# A nanobody against 4-carboxymuconolactone decarboxylase

Our target was 4-carboxymuconolactone decarboxylase from an Acidobacteriota bacterium.

Target sequence: MPDDARYQRGRAKLKQMLGELGEQAVENIARISPDMAHYVVEFIFGDIHCRSGLDLKTREIAAVVALVSRGGVEPQLRTHLHGAMNVGWSEQEIIELMIELAVYAGFSAALNGLYAARDVFAERAAKARISSAK

Starting nanobody, numbered sequentially along the chain: QVQLVESGGGSVQAGGSLRLSCAASGSLSSDTLMGWYRQAPGKQRELVAAINRDGDSAYADFVKGRFTISRDNAKNTVYLQMNSLKPEDTAVYYCKAFRVGDGFGVPLESYWGQGTQVTVSS

Every structure and outcome you will meet here is a model's prediction, untested by experiment.

## 1. Position 101

Let's begin in the nanobody's CDR3, with proline in place of Gly101. Predicted affinity increased. Glycine had made a backbone hydrogen bond to the target's Asn86; proline instead rested against its His82, and the binder's Gly103 picked up a bond to Asn86. The ring probably added nonpolar contact while stiffening the loop. This mutant became our template, the best design so far.

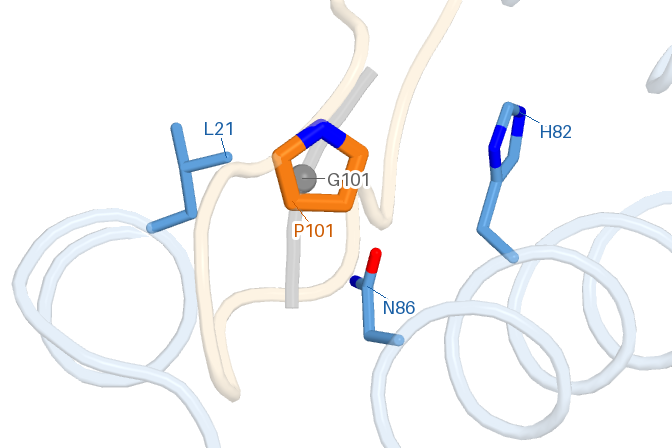
Proline (orange) in place of Gly101 (gray), with the target's Leu21, His82 and Asn86 in blue. Throughout, dashed lines are the polar contacts of just the one model drawn; the text goes by what most predictions agree on, which may be fewer bonds.

## 2. Positions 57 and 104

Next came aspartate in place of Ser57 in CDR2 and lysine in place of Phe104 in CDR3. The pair scored below the template. Residue 57 only grazed the target's Ile130 either way. Lysine kept phenylalanine's contacts with the target's Met17 and Leu56 but lost Val87. A charge among such greasy neighbors may have been costly, though neither swap was tried alone.

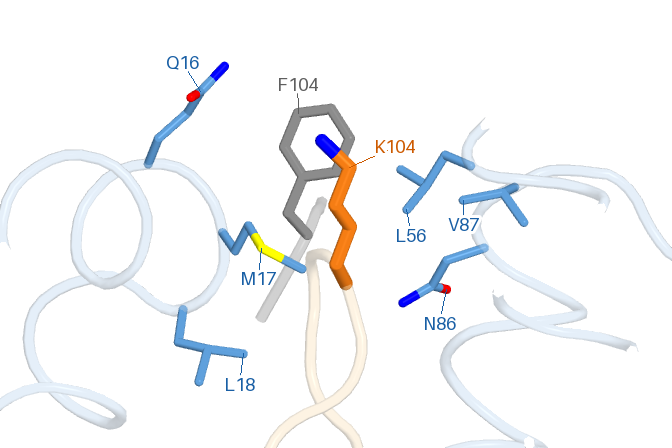
Lysine in place of Phe104, with the target's Met17, Leu18, Leu56 and Val87.

## 3. Positions 33, 106 and 107

This mutant had phenylalanine in place of Leu33 in CDR1 and, in CDR3, phenylalanine in place of Val106 and tyrosine in place of Pro107. It was a better predicted binder, and all three swaps entered the template.

Look at what the rings reached on the target. Valine had touched only Leu18; Phe106 added Ala25, Ile29, Val40 and Phe45, plus a backbone hydrogen bond to Thr79. Tyr107 lay against Pro75 and Gln76, where proline had merely brushed Thr79. Phe33 kept Lys127 and added Ile130. Burying more nonpolar surface plausibly helped, but we cannot divide the credit.

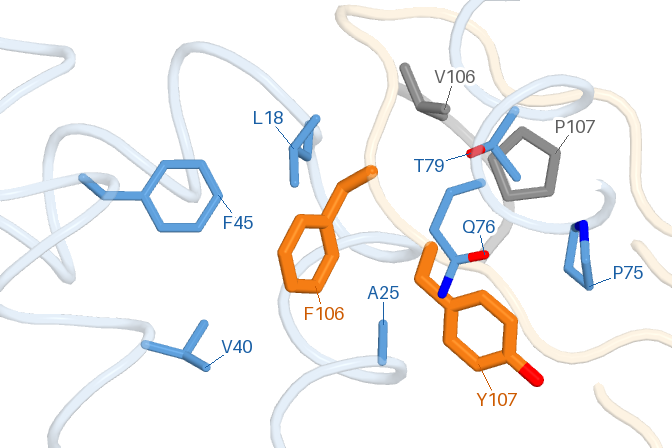
Phenylalanine in place of Val106 and tyrosine in place of Pro107, with the old binder laid onto the new pose, near the target's Leu18, Val40, Phe45, Pro75 and Gln76.

## 4. Position 104

Proline in place of Phe104 was predicted to be neutral, so the template kept phenylalanine. Proline still touched the target's Met17, Leu18, Leu56 and Glu60, but gave up His49, Arg59, His80 and a backbone hydrogen bond to Met17. Perhaps rigidity offset those losses. Either way, the prediction did not depend on an aromatic ring here.

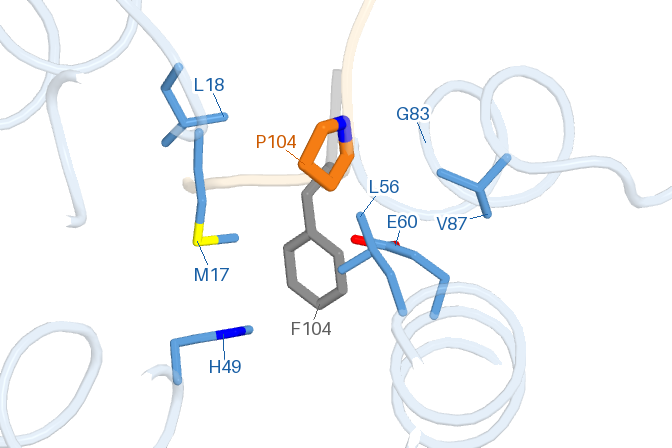
Proline in place of Phe104, with the target's Met17, Leu18, Leu56 and Glu60.

## 5. Positions 31 and 109

With glutamate in place of Asp31 in CDR1 and proline in place of Glu109 in CDR3, predicted affinity increased, and we had a new template. The longer Glu31 settled against the target's Leu21, which aspartate had hardly reached. Glu109 had skimmed the target's Asn28, while proline made no lasting contact, and a few contacts elsewhere disappeared. So the contacts explain little; proline may have steadied the loop.

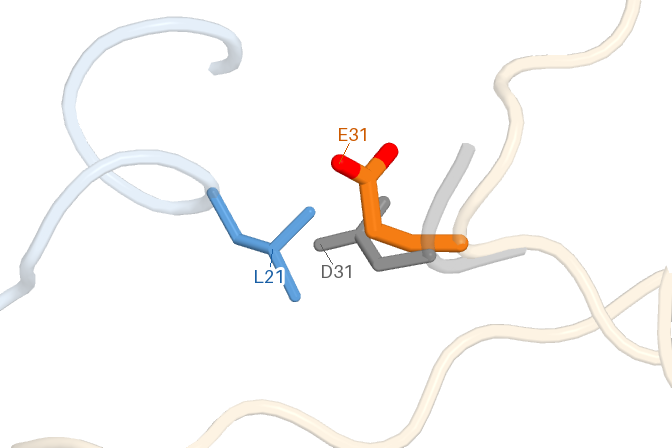
Glutamate in place of Asp31, beside the target's Leu21.

## 6. Positions 104 and 106

Now take tyrosine in place of Phe104, together with valine in place of Phe106. This combination was predicted to be deleterious. Valine held only the target's Leu18, leaving the rest of that hydrophobic pocket and the Thr79 bond. Tyrosine shifted toward the target's Gly83 and Val87, losing His49, Arg59, His80 and the bond to Met17. The underfilled pocket was a likely cost, but either swap could have contributed.

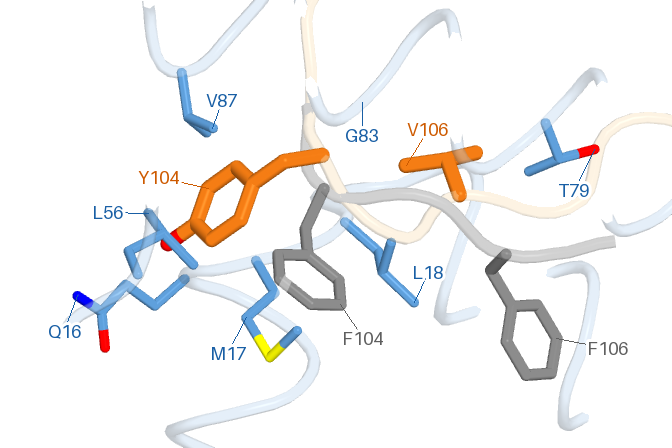
Tyrosine in place of Phe104 and valine in place of Phe106, with the target's Met17, Leu18, Leu56, Thr79 and Val87.

## 7. Positions 98, 100 and 104

Here CDR3 carried histidine in place of Phe98, aspartate in place of Val100 and glutamate in place of Phe104. The mutant scored far below the template. It could not be placed reliably on the target, so we can reason only from the old contacts. Phe98 and Val100 had leaned on the target's Glu123, and Phe104 on its Glu60. Bringing new acids toward those acids could have caused repulsion.

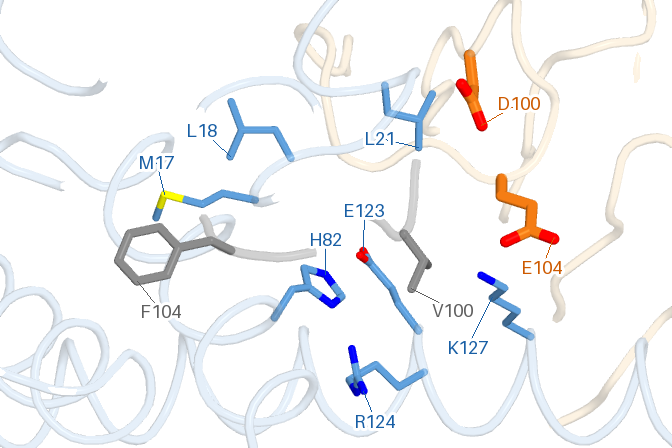
Glutamate in place of Phe104 and aspartate in place of Val100, laid onto the earlier design's pose, near the target's Met17, Leu18, His82, Glu123 and Lys127.

## 8. Positions 56 and 106

Methionine in place of Asp56 in CDR2, with glutamine in place of Phe106, made a much poorer predicted binder. Methionine kept the target's Ile130 and added Ala133. Glutamine, however, retained only Leu18 from the pocket that phenylalanine had filled, and the binder's Phe104 lost its bond to Met17. A polar amide is a poor match for nonpolar walls, which makes glutamine the likelier cause.

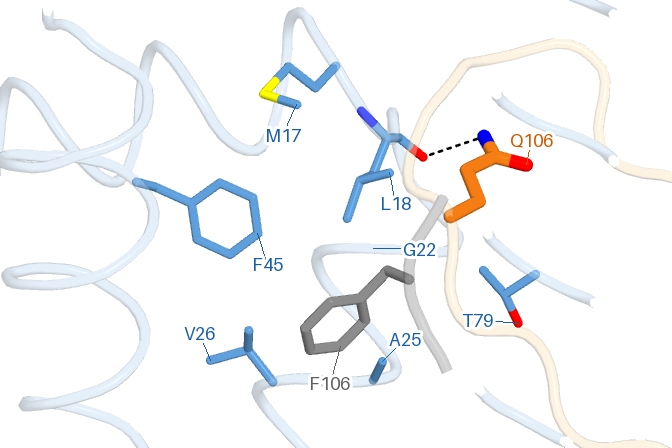
Glutamine in place of Phe106, with the target's Leu18, Ala25, Val26, Phe45 and Thr79.

## 9. Positions 101 and 108

What about leucine in place of Pro101 and threonine in place of Leu108, both in CDR3? Predicted affinity decreased sharply. Leu101 preserved the backbone bond that proline by now made to the target's Asn86, but lost His82. The shorter Thr108 left the target's Leu21 and scarcely reached Ala25 and Thr79. The binder's Phe106 also lost its Thr79 bond, suggesting that the loop sat less snugly.

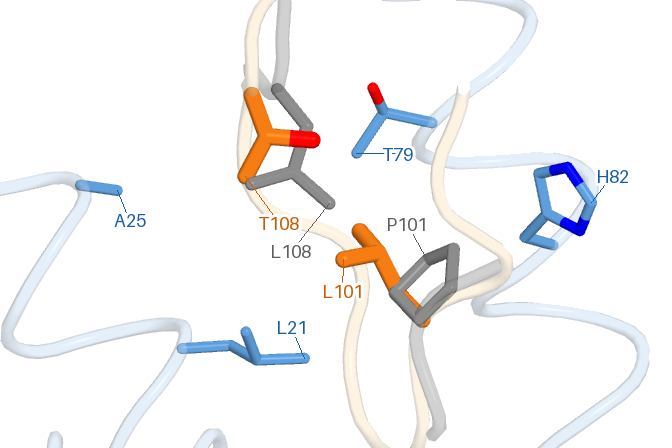
Leucine in place of Pro101 and threonine in place of Leu108, with the target's Leu21, Ala25, Thr79 and His82.

## 10. Positions 96 and 105

Two other CDR3 swaps, aspartate in place of Lys96 and glutamine in place of Gly105, were together predicted to be strongly deleterious. No dependable pose emerged. Lys96, although near the target's Arg78, had formed a salt bridge with its Glu123, which aspartate would be expected to repel. Gly105 had hydrogen-bonded through its backbone to the target's Glu60, where a side chain might not fit. Either could account for the drop.

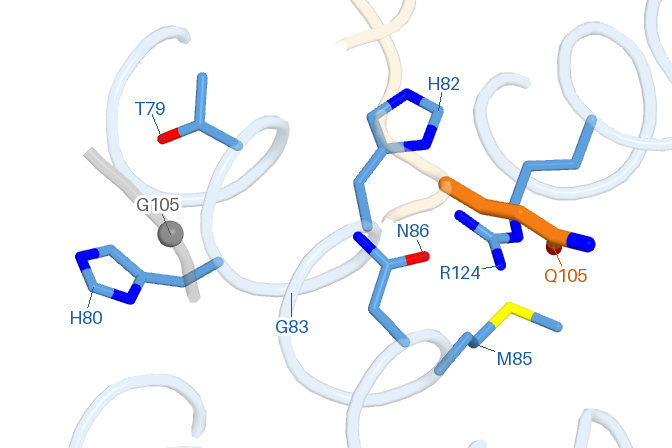
Glutamine in place of Gly105, laid onto the earlier design's pose, near the target's Thr79, His80, His82 and Gly83.

## 11. Position 100

On its own, tryptophan in place of Val100 scored far below the template. Notice that it touched the same target residues as valine: His82, Glu123 and Lys127. But the backbone hydrogen bond to Lys127 went, and the binder's Glu31, Phe33 and Phe98 each lost a contact. The bulky ring seems to have pushed its neighbors off the surface.

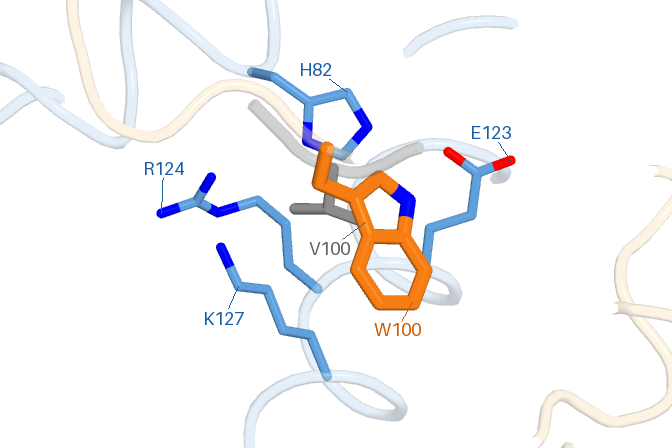
Tryptophan in place of Val100, with the target's His82, Glu123, Arg124 and Lys127.

## 12. Positions 100, 101 and 107

This time we had isoleucine in place of Val100, glycine in place of Pro101 and arginine in place of Tyr107. Predicted affinity decreased steeply, and the binder's placement was too uncertain to read new contacts. The old residues had rested on the target at His82, Glu123, Lys127, Pro75 and Gln76. Glycine undid an earlier gain and arginine replaced a flat ring with a flexible charge, so we cannot judge isoleucine separately.

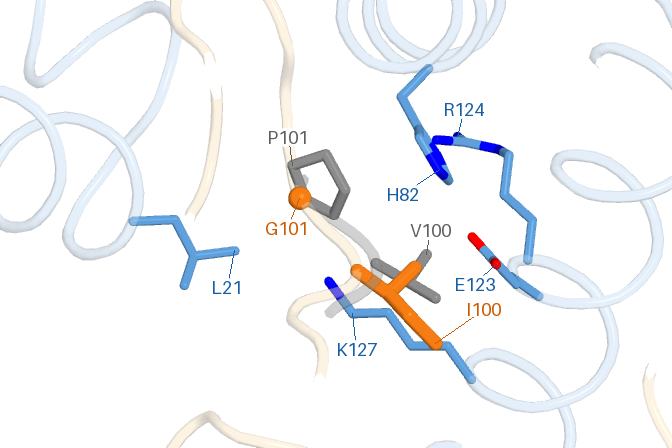
Isoleucine in place of Val100 and glycine in place of Pro101, with the target's Leu21, His82, Glu123 and Lys127.

## 13. Positions 31 and 105

The mutant with histidine in place of Glu31 and serine in place of Gly105 was a poorer predicted binder. Histidine touched the target's Leu21, just as glutamate had. Serine lost glycine's bond to the target's Glu60 and made only glancing contact with Leu18, Thr79 and His80. On either side, the binder's Phe104 and Phe106 lost interactions, hinting that even a small side chain disturbed this turn.

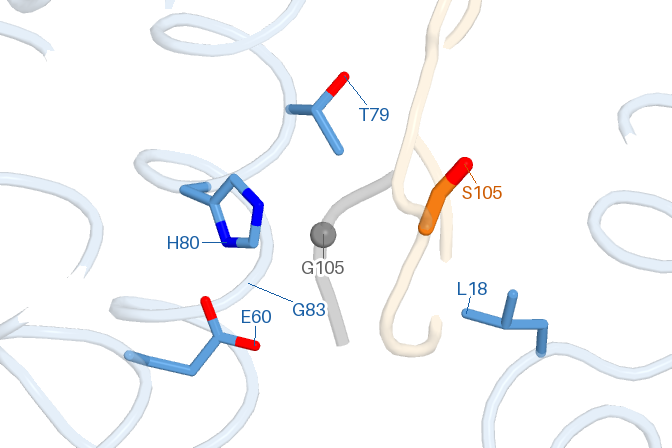
Serine in place of Gly105, with the target's Leu18, Glu60, Thr79 and His80.

## 14. Position 100

Glutamine in place of Val100, with nothing else changed, was predicted to be highly deleterious. It still met the target's His82 and Lys127, but lost Glu123 and the backbone bond to Lys127. A new hydrogen bond from the binder's Arg99 to the target's Gln24 did not make up for that. Taken with tryptophan, this suggested a site suited to something compact and nonpolar.

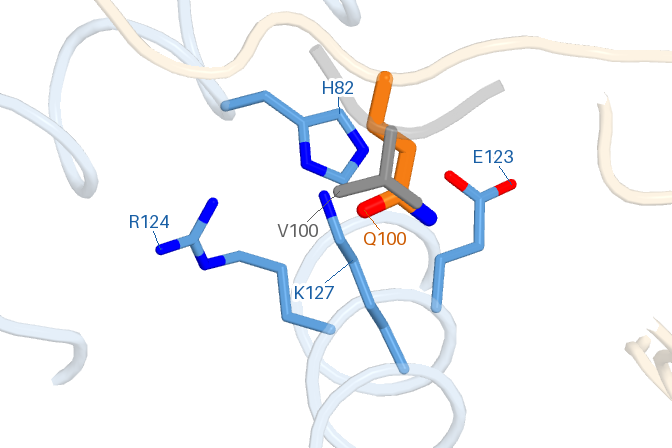
Glutamine in place of Val100, with the target's His82, Glu123, Arg124 and Lys127.

## 15. Positions 56, 99 and 108

Consider glycine in place of Asp56, glutamate in place of Arg99 and glutamate in place of Leu108. Together they scored below the template. Glycine loosened the contact with the target's Ile130, while CDR3 residue 99 stayed peripheral with either charge. Glu108 traded the target's Leu21 for a hydrogen bond to Asn28, and the binder's Phe106 lost its Thr79 bond. An exposed polar bond may not have repaid the lost hydrophobic contact.

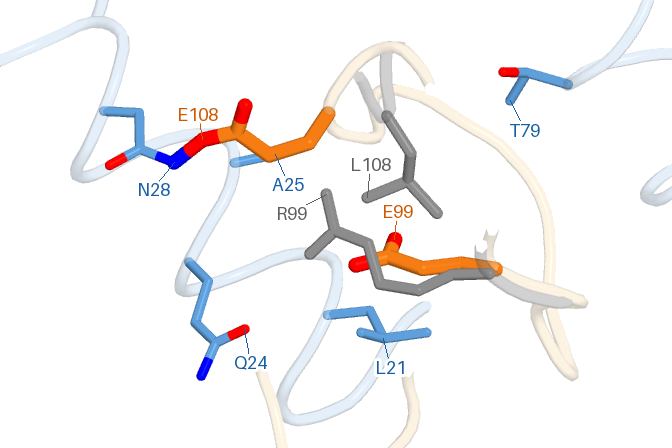
Glutamate in place of both Leu108 and Arg99, with the target's Leu21, Gln24, Asn28 and Thr79.

## 16. Position 105

With glutamate in place of Gly105 as the only swap, predicted affinity decreased. The new side chain lay against the target's Thr79, but the backbone bond to Glu60 was gone, and the binder's Phe104 lost its bond to Met17 and its contact with His49. Since serine and glutamine had also appeared in poorer mutants, crowding or backbone strain seemed a more general explanation than charge.

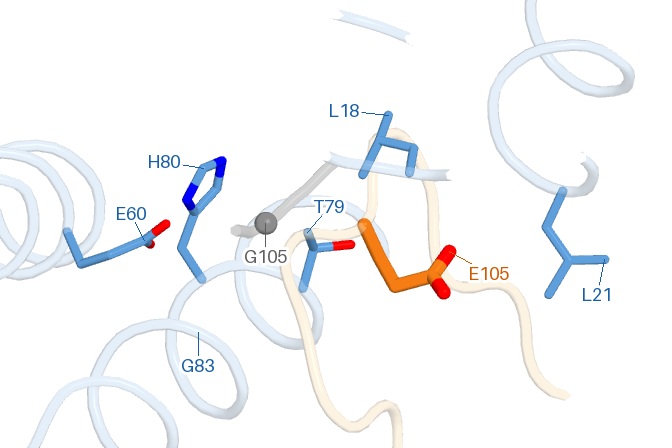
Glutamate in place of Gly105, with the target's Leu18, Glu60, Thr79 and His80.

## What this target wants

The best design, then, was mutant 5, carrying Glu31, Phe33, Pro101, Phe106, Tyr107 and Pro109. It was a far better predicted binder than the starting nanobody, with moderate confidence in the modelled interface.

Final sequence: QVQLVESGGGSVQAGGSLRLSCAASGSLSSETFMGWYRQAPGKQRELVAAINRDGDSAYADFVKGRFTISRDNAKNTVYLQMNSLKPEDTAVYYCKAFRVPDGFGFYLPSYWGQGTQVTVSS

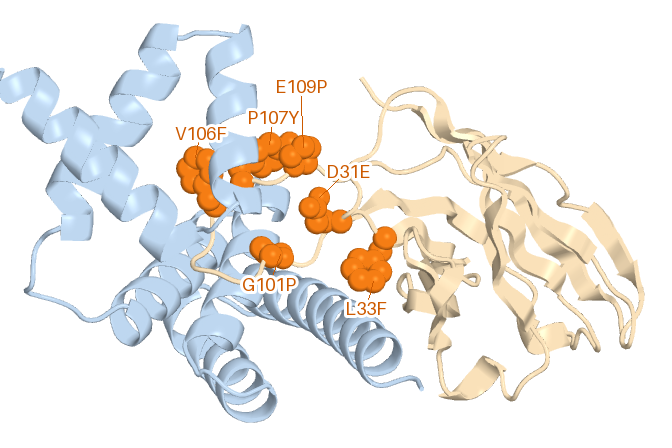
The final complex, with the target in pale blue, the binder in pale orange and the side chains that differ from the start as orange spheres.

So what should you take away? The predictions favored an interface carried mainly by CDR3. Single swaps gave the clearest preferences: compact valine at binder position 100, against the target's His82, Glu123 and Lys127; proline at 101, on His82; and glycine at 105, with its backbone bonded to Glu60. Position 104, by the target's Met17 and Leu56, accepted either phenylalanine or proline, both nonpolar.

Combined swaps pointed, less firmly, to a large hydrophobic ring at 106, in the target's pocket lined by Leu18, Ile29, Val40 and Phe45. They also favored tyrosine at 107 over its Pro75 and Gln76, phenylalanine at 33 on its Lys127 and Ile130, leucine at 108 on its Leu21, and lysine at 96 opposite its Glu123.

The predictions argued against bulky or polar side chains at 100, any side chain tried at 105, charge at 104, and small or polar residues at 106.